The target is V-type ATP synthase subunit F from Haploplasma modicum.

Target sequence: MKNNESIVCLGHDENALLFNSSGIRGIVVKDRSKLLDEINLLIKNDIKIILISDNFKKEVEEVRNELNGVYPIFLLLPLDGISKDGVEQIRKDVERATGINLF

Starting nanobody, numbered sequentially along its chain: QVQLQESGGGLVQPGGSLRLSCAASGRTFNAVFSSWFRQAPGKEREFVAVAIDGGAQTFYADSVQGRFTVSRDDAKNTVYLQMNSLKPEDTAVYYCAIVNFVSSSGLKTYWGQGTQVTVSA

Co-folded model of the target and the binder:
């Protein structure tokens, strides 16, 4: 199976890397001042869904206000305390809930 | 646990409108997804619309784009589906689905029991 490049997780710490075990690229953004650059890169690469730490809520709201289209869809998640069990089925659950094919 | 109660279905003429409601009860409403699905006789259940977070973003199936609007009223803990320009092919049982995220167990989906919508002359 090809890697799915349509869904990425942006986290504020290494908990984002747990998503790699579910086939979702995890990116850690420790320097908040670089968050918008990371988001813009993902938009340029046609990422459809960005799972993102709810610590970044203000930045997400600003980006949402400037979006010209449907994508990317931002999902603000409380990543503190997340576990492997918490991420195991997340791709399938997101596809079901949104009707978006992420393959 | 979240419990869902749907309402607002009924019989409507082609071109008409209906507004479906899905009242959530139980724990504080903090759904990541608030979705509508439908199932016509003899067909599989299909996605209709989703409101993400508090409705900050929405997404629709192609068959309803421009005619249906999903929204949330956080004060009433209720999800709505406004259906305009209804067609006979919109006839189905409509289901509400609420998805919460639990850090230890992932996404948890709660389903309503459905409300019938019939579009007929």

All structures and binding changes described here are computed predictions, not experimental observations.

What does K108Y do to the nanobody's CDR3 loop? Lys108 has no steady contact with the target. Predicted affinity falls sharply, and the variant cannot be placed reliably on the target. The contacts offer no explanation, and the starting design remains the current lead.

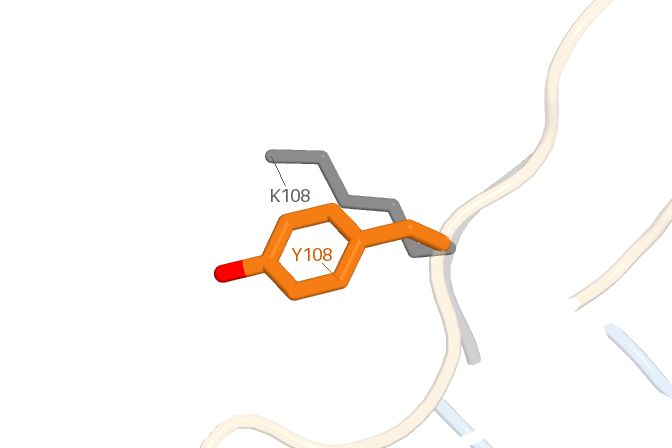
K108Y, with no target residue near enough to draw; close-ups show the old side chain in gray, the new in orange and target residues in blue. The close-ups each come from a single predicted structure, whose polar contacts are dashed; the discussion ignores those that don't recur across predictions.

How does the same change fare within S103R/S104G/K108Y? Also in CDR3, Ser103 hydrogen-bonds to the backbone of target Pro78, and both serines bond through their backbones to target Ser83. This is a far poorer predicted binder, with an uncertain pose and no way to divide the blame.

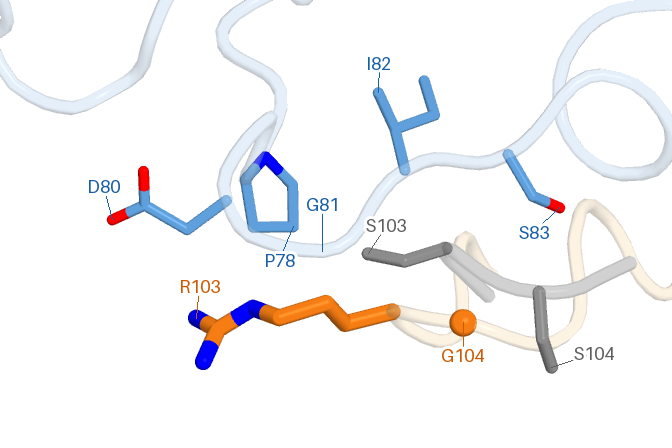
S103R/S104G overlaid on the earlier pose, near target Pro78, Asp80, Gly81 and Ser83.

And S103R/S104G with Lys108 left in place? The same serines, bonded to target Pro78 and Ser83, are replaced. Predicted binding is reduced, though less severely. No dependable pose emerges, but losing a hydroxyl bond while making the loop more flexible may be costly here.

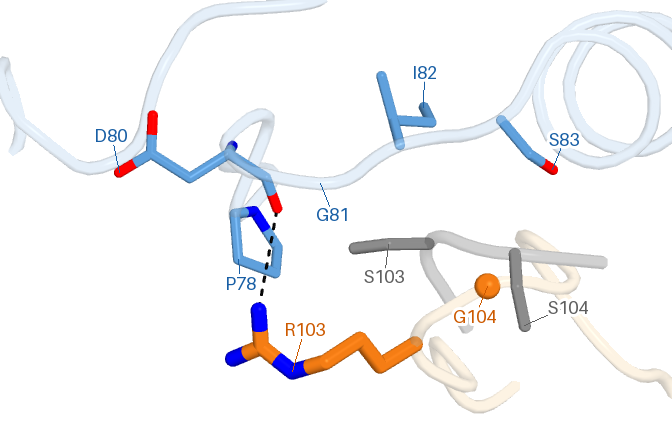
S103R/S104G beside target Pro78, Asp80, Gly81 and Ser83.

What comes of the extra bulk in A56V/V99I? Ala56 in CDR2 rests against target Arg64, while Val99 in CDR3 only grazes target Ala97. The pair is predicted to impair binding greatly. Each change adds hydrophobic volume, but without a trustworthy structure neither can be singled out.

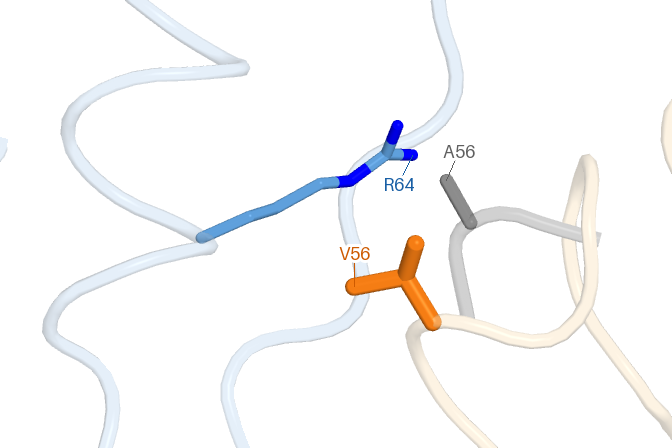
A56V next to target Arg64.

What happens when S35G removes a side chain from CDR1? Ser35 hydrogen-bonds to the backbone of target Ala97, in a helix. The variant is far inferior by the score, and its placement is unresolved. Glycine has no hydroxyl, so the loss of that bond is a plausible cause.

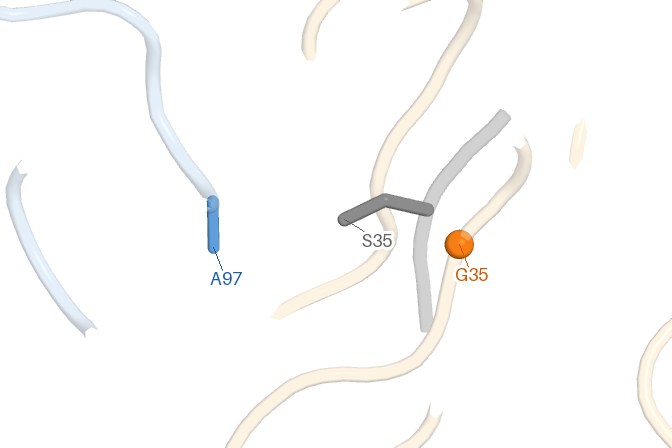
S35G and target Ala97.

How does a large aromatic, Q57W, suit CDR2? Gln57 lies against target Arg64 and Ile73, and hydrogen-bonds to Arg64 and the backbone of Pro72 and Phe74. Predicted affinity drops steeply, with no convincing pose. Glutamine's slim amide both donates and accepts hydrogen bonds, a combination that tryptophan probably cannot supply here.

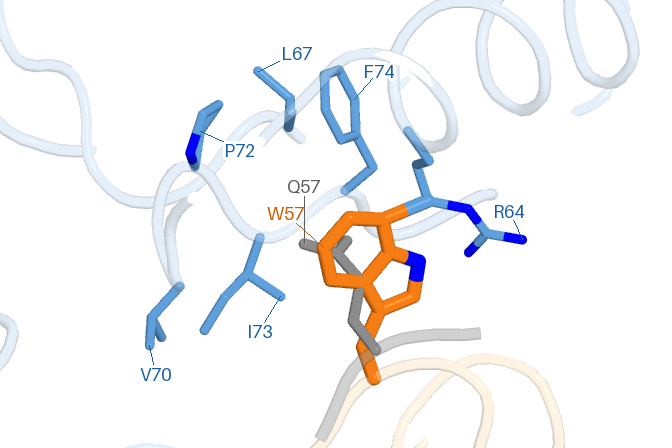
Q57W among target Arg64, Pro72, Ile73 and Phe74.

What about A56R, one position earlier? Ala56 touches only target Arg64. Predicted binding is much reduced, and the complex cannot be modelled with confidence. The change puts one positive charge near another, which might matter in this design, but the contacts cannot establish a cause.

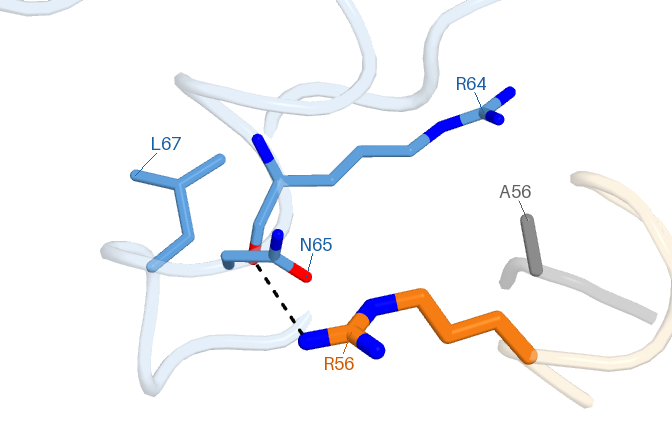
A56R near target Arg64, Asn65 and Leu67.

What is the effect of Q57L/F101M? Gln57 holds its hydrogen bonds to target Arg64, Pro72 and Phe74, and Phe101 in CDR3 nestles against target Leu77, Pro78, Ile82 and Ile90. The result is a much poorer predicted binder with no settled pose. Leucine lacks the amide and methionine the flat ring, so either could be responsible.

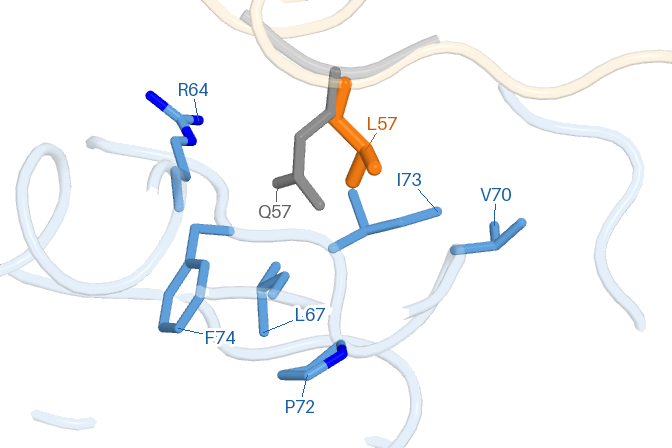
Q57L overlaid on the earlier pose, with target Arg64, Pro72, Ile73 and Phe74.

Where does T58S/L107Q take the design? Thr58 in CDR2 makes no lasting target contact, whereas Leu107 in CDR3 leans on Ile90 and Asp93 of a target helix. Predicted affinity falls a long way, and the binding geometry is unclear. A polar amide may be a poor partner for Ile90, although that change is not tested alone.

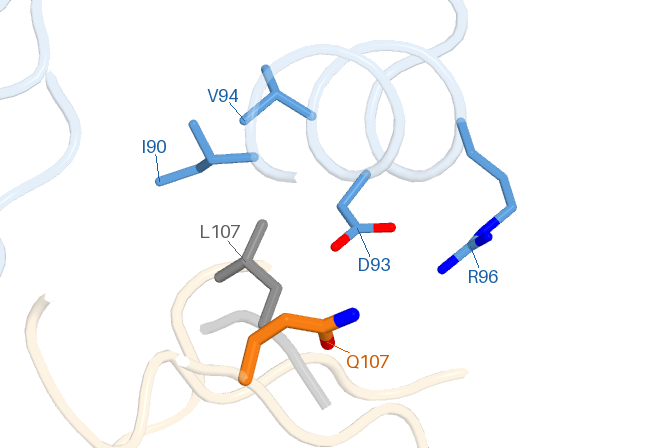
L107Q overlaid on the earlier pose, facing target Ile90, Asp93, Val94 and Arg96.

How does CDR3 respond to V99T/S103R? Val99 just brushes target Ala97, and Ser103 bonds to target Pro78 and Ser83. Predicted binding is improved, and this becomes the current lead. Thr99 still scarcely reaches Ala97. Arg103 lies against target Gly81 in place of the serine's bond to Pro78, and binder Phe101 loses touch with target Leu77. Arginine may suit a loop that carries the acidic Asp80, but no salt bridge appears. Since the earlier Arg103 variants fared poorly, its neighbors probably matter, and neither change can take sole credit.

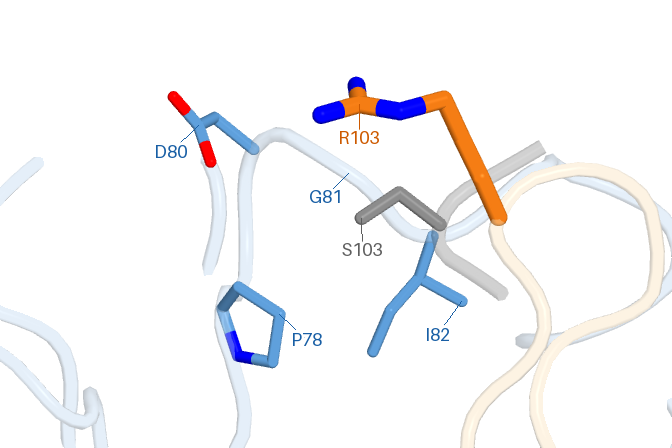
S103R beside target Pro78, Asp80, Gly81 and Ile82.

What follows from T99V/N100D? This restores valine at position 99, where threonine skims target Ala97, and puts an acid in place of CDR3's Asn100, which has no steady target contact. The pair is predicted to impair binding severely and yields no reliable pose. Such sparse contacts do not explain it, though an effect on the loop's shape is possible.

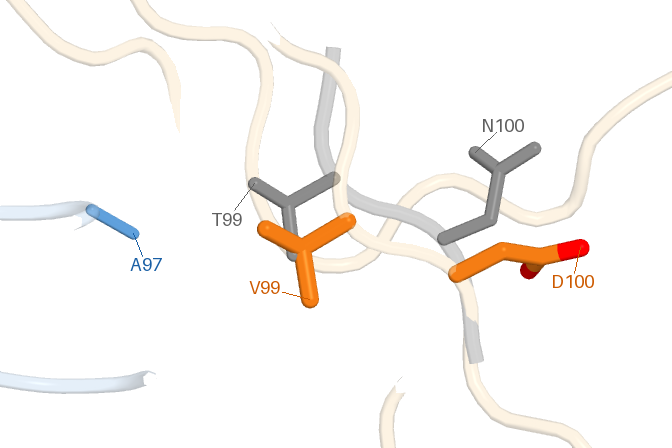
T99V/N100D near target Ala97.

How do Q57E/R103H compare with the current lead? Gln57 bonds to target Arg64 and the backbone of Pro72 and Phe74, while Arg103 rests on target Gly81. The variant is markedly inferior by the score, with its position in doubt. Glutamate might attract Arg64, but it cannot donate a hydrogen bond to a backbone carbonyl. The shorter, mostly neutral histidine could also contribute.

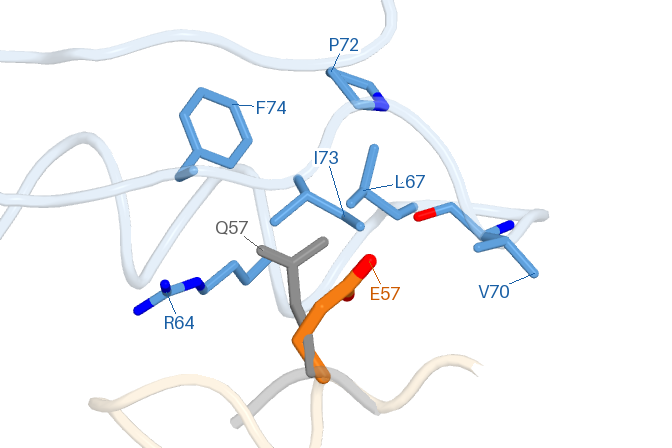
Q57E overlaid on the earlier pose, among target Arg64, Pro72, Ile73 and Phe74.

What do A56R/N100E/K108Y do together? Ala56 sits against target Arg64, and neither Asn100 nor Lys108 holds a steady target contact. Predicted affinity rises, and all three changes enter the current lead. Arg56 forms a salt bridge with target Glu61 and a hydrogen bond with Asn65, while still lying against the like-charged Arg64. Those new bonds may outweigh the repulsion. Glu100 and Tyr108 make no lasting contact. A56R and K108Y each did badly alone in the starting design, so the gain seems to depend on the surrounding sequence.

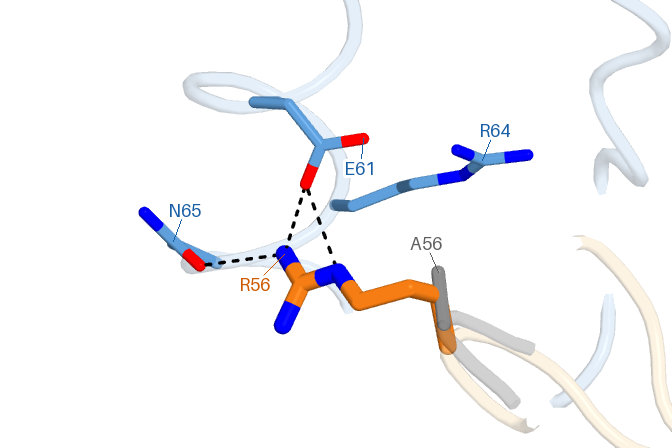
A56R with target Glu61, Arg64 and Asn65.

What is the result of S35R/I52L/F59M? Ser35 bonds to the backbone of target Ala97. In CDR2, Ile52 meets target Ile73, and Phe59 spreads over target Val70, Tyr71, Ile73, Thr98 and Ile100. Predicted binding is greatly reduced, and no credible pose is found. Arginine may be too long for the serine's niche, and the other two changes reshape a hydrophobic contact, but their effects cannot be separated.

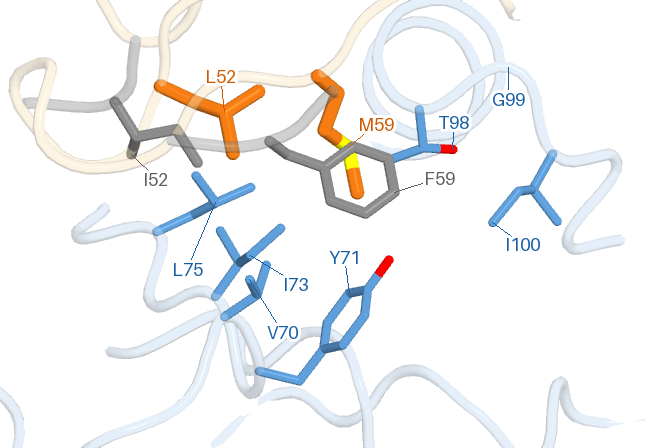
I52L/F59M against target Val70, Tyr71, Ile73, Thr98 and Ile100.

What does S104G do on its own in the current lead? Ser104 hydrogen-bonds through its backbone to target Ser83. The variant is a better predicted binder and is carried forward. Gly104 now pairs backbone to backbone with target Gly81. Binder Ser105 takes up bonding to Ser83, while Arg103 gives up its backbone bond there and gains a salt bridge with target Asp80. Binder Phe59 loses contact with target Ile73. Glycine's freedom probably lets CDR3 realign along the target loop. The same Arg103 and Gly104 pair lowered predicted binding in the starting design, so the benefit appears to need some of the intervening changes.

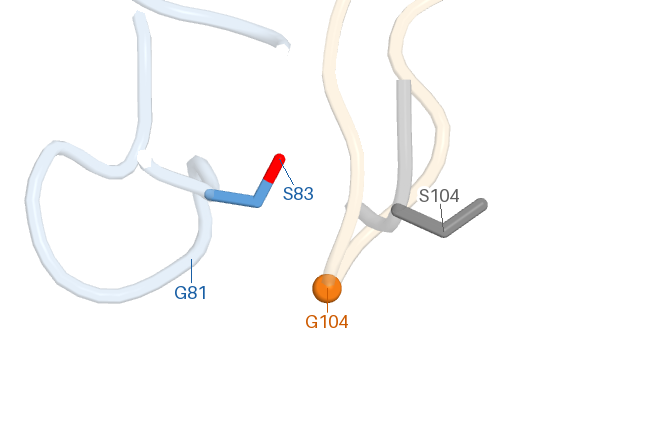
S104G beside target Gly81 and Ser83.

How does R56Q/G104P affect these two sites? Arg56 engages target Glu61, Arg64 and Asn65, and Gly104 bonds to target Gly81. Predicted affinity falls heavily. Gln56 keeps only the packing against Arg64, which binder Asp53 loses. Pro104 bonds to target Ser83 instead of Gly81, and binder Ser105 loses its bonds to Ser83. Binder Phe59 regains target Ile73. Both the missing salt bridge and proline's rigid backbone are plausible causes, and the current lead stays.

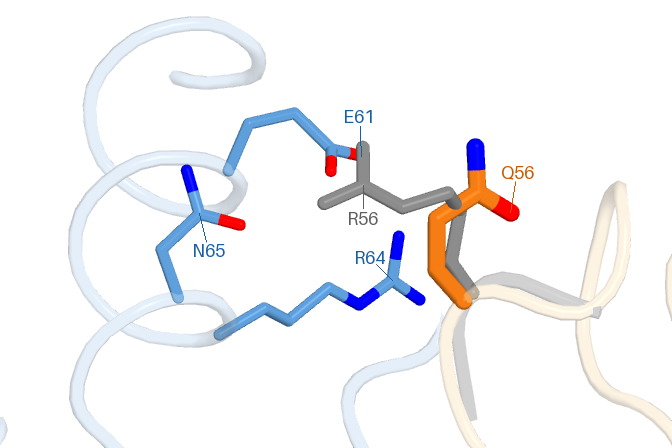
R56Q near target Glu61, Arg64 and Asn65.

What does Q57Y make of the glutamine site in CDR2? Gln57 lies against target Arg64 and bonds to it and to the backbone of Pro72 and Phe74. The change is predicted to impair binding strongly, leaving the pose undetermined. As with tryptophan, leucine and glutamate, the likely problem is that the replacement cannot reproduce the amide's set of hydrogen bonds.

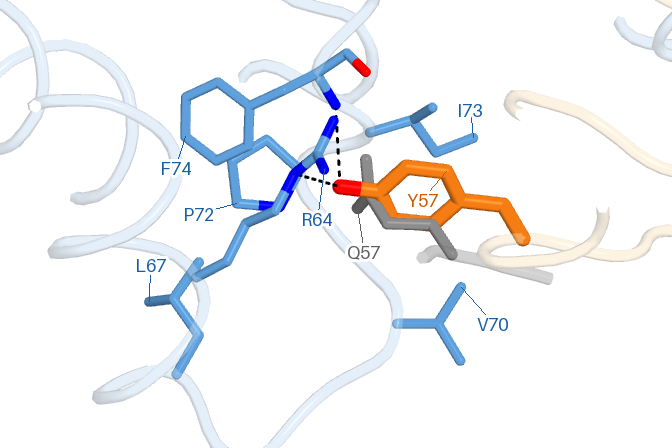
Q57Y among target Arg64, Pro72, Ile73 and Phe74.

The best design overall carries A56R/V99T/N100E/S103R/S104G/K108Y. It is far superior to the start by the score, and its interface is predicted with confidence.

Final sequence: QVQLQESGGGLVQPGGSLRLSCAASGRTFNAVFSSWFRQAPGKEREFVAVAIDGGRQTFYADSVQGRFTVSRDDAKNTVYLQMNSLKPEDTAVYYCAITEFVRGSGLYTYWGQGTQVTVSA

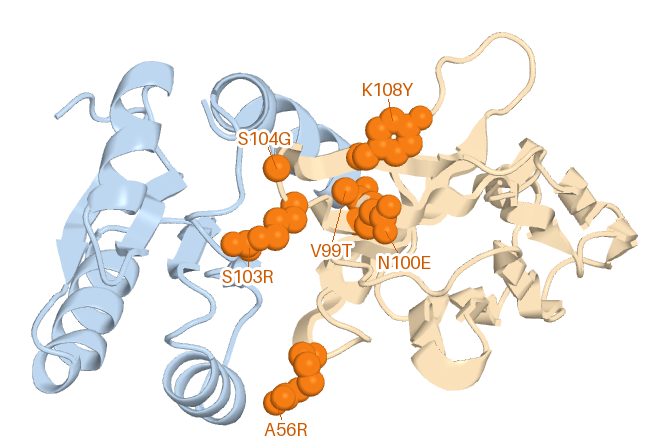
The whole final complex, with the target pale blue, the binder pale orange and side chains that differ from the start as orange spheres.

For this target, the predictions favor a hydrophobic center with well-placed polar contacts around it. Binder Val32, Phe33, Phe47, Val50, Ile52 and Phe59 cover a surface that includes target Val70, Ile73, Leu75, Val94, Thr98 and Ile100. Binder Phe101 fits against target Leu77, Pro78 and Ile82, and Leu107 against target Ile90. Variants that swapped Ile52, Phe59, Phe101 or Leu107 all fared poorly, though always with other changes present.

Among the binder's polar positions, the predictions favor a small hydroxyl at 35 for the backbone of target Ala97, and glutamine at 57 for target Arg64, Pro72 and Phe74. Aromatics at 57 and glycine at 35 are the clearest things to avoid. Binder Asp53 pairs with target Arg64, and Thr109 bonds to target Arg96. In the final sequence, arginines at 56 and 103 reach target Glu61 and Asp80, and a flexible glycine at 104 appears to line up the backbone with target Gly81 and Ser83. Those three residues are favored only in the company of other changes, so they are best kept with Thr99, Glu100 and Tyr108, even though these make little or no contact with the target.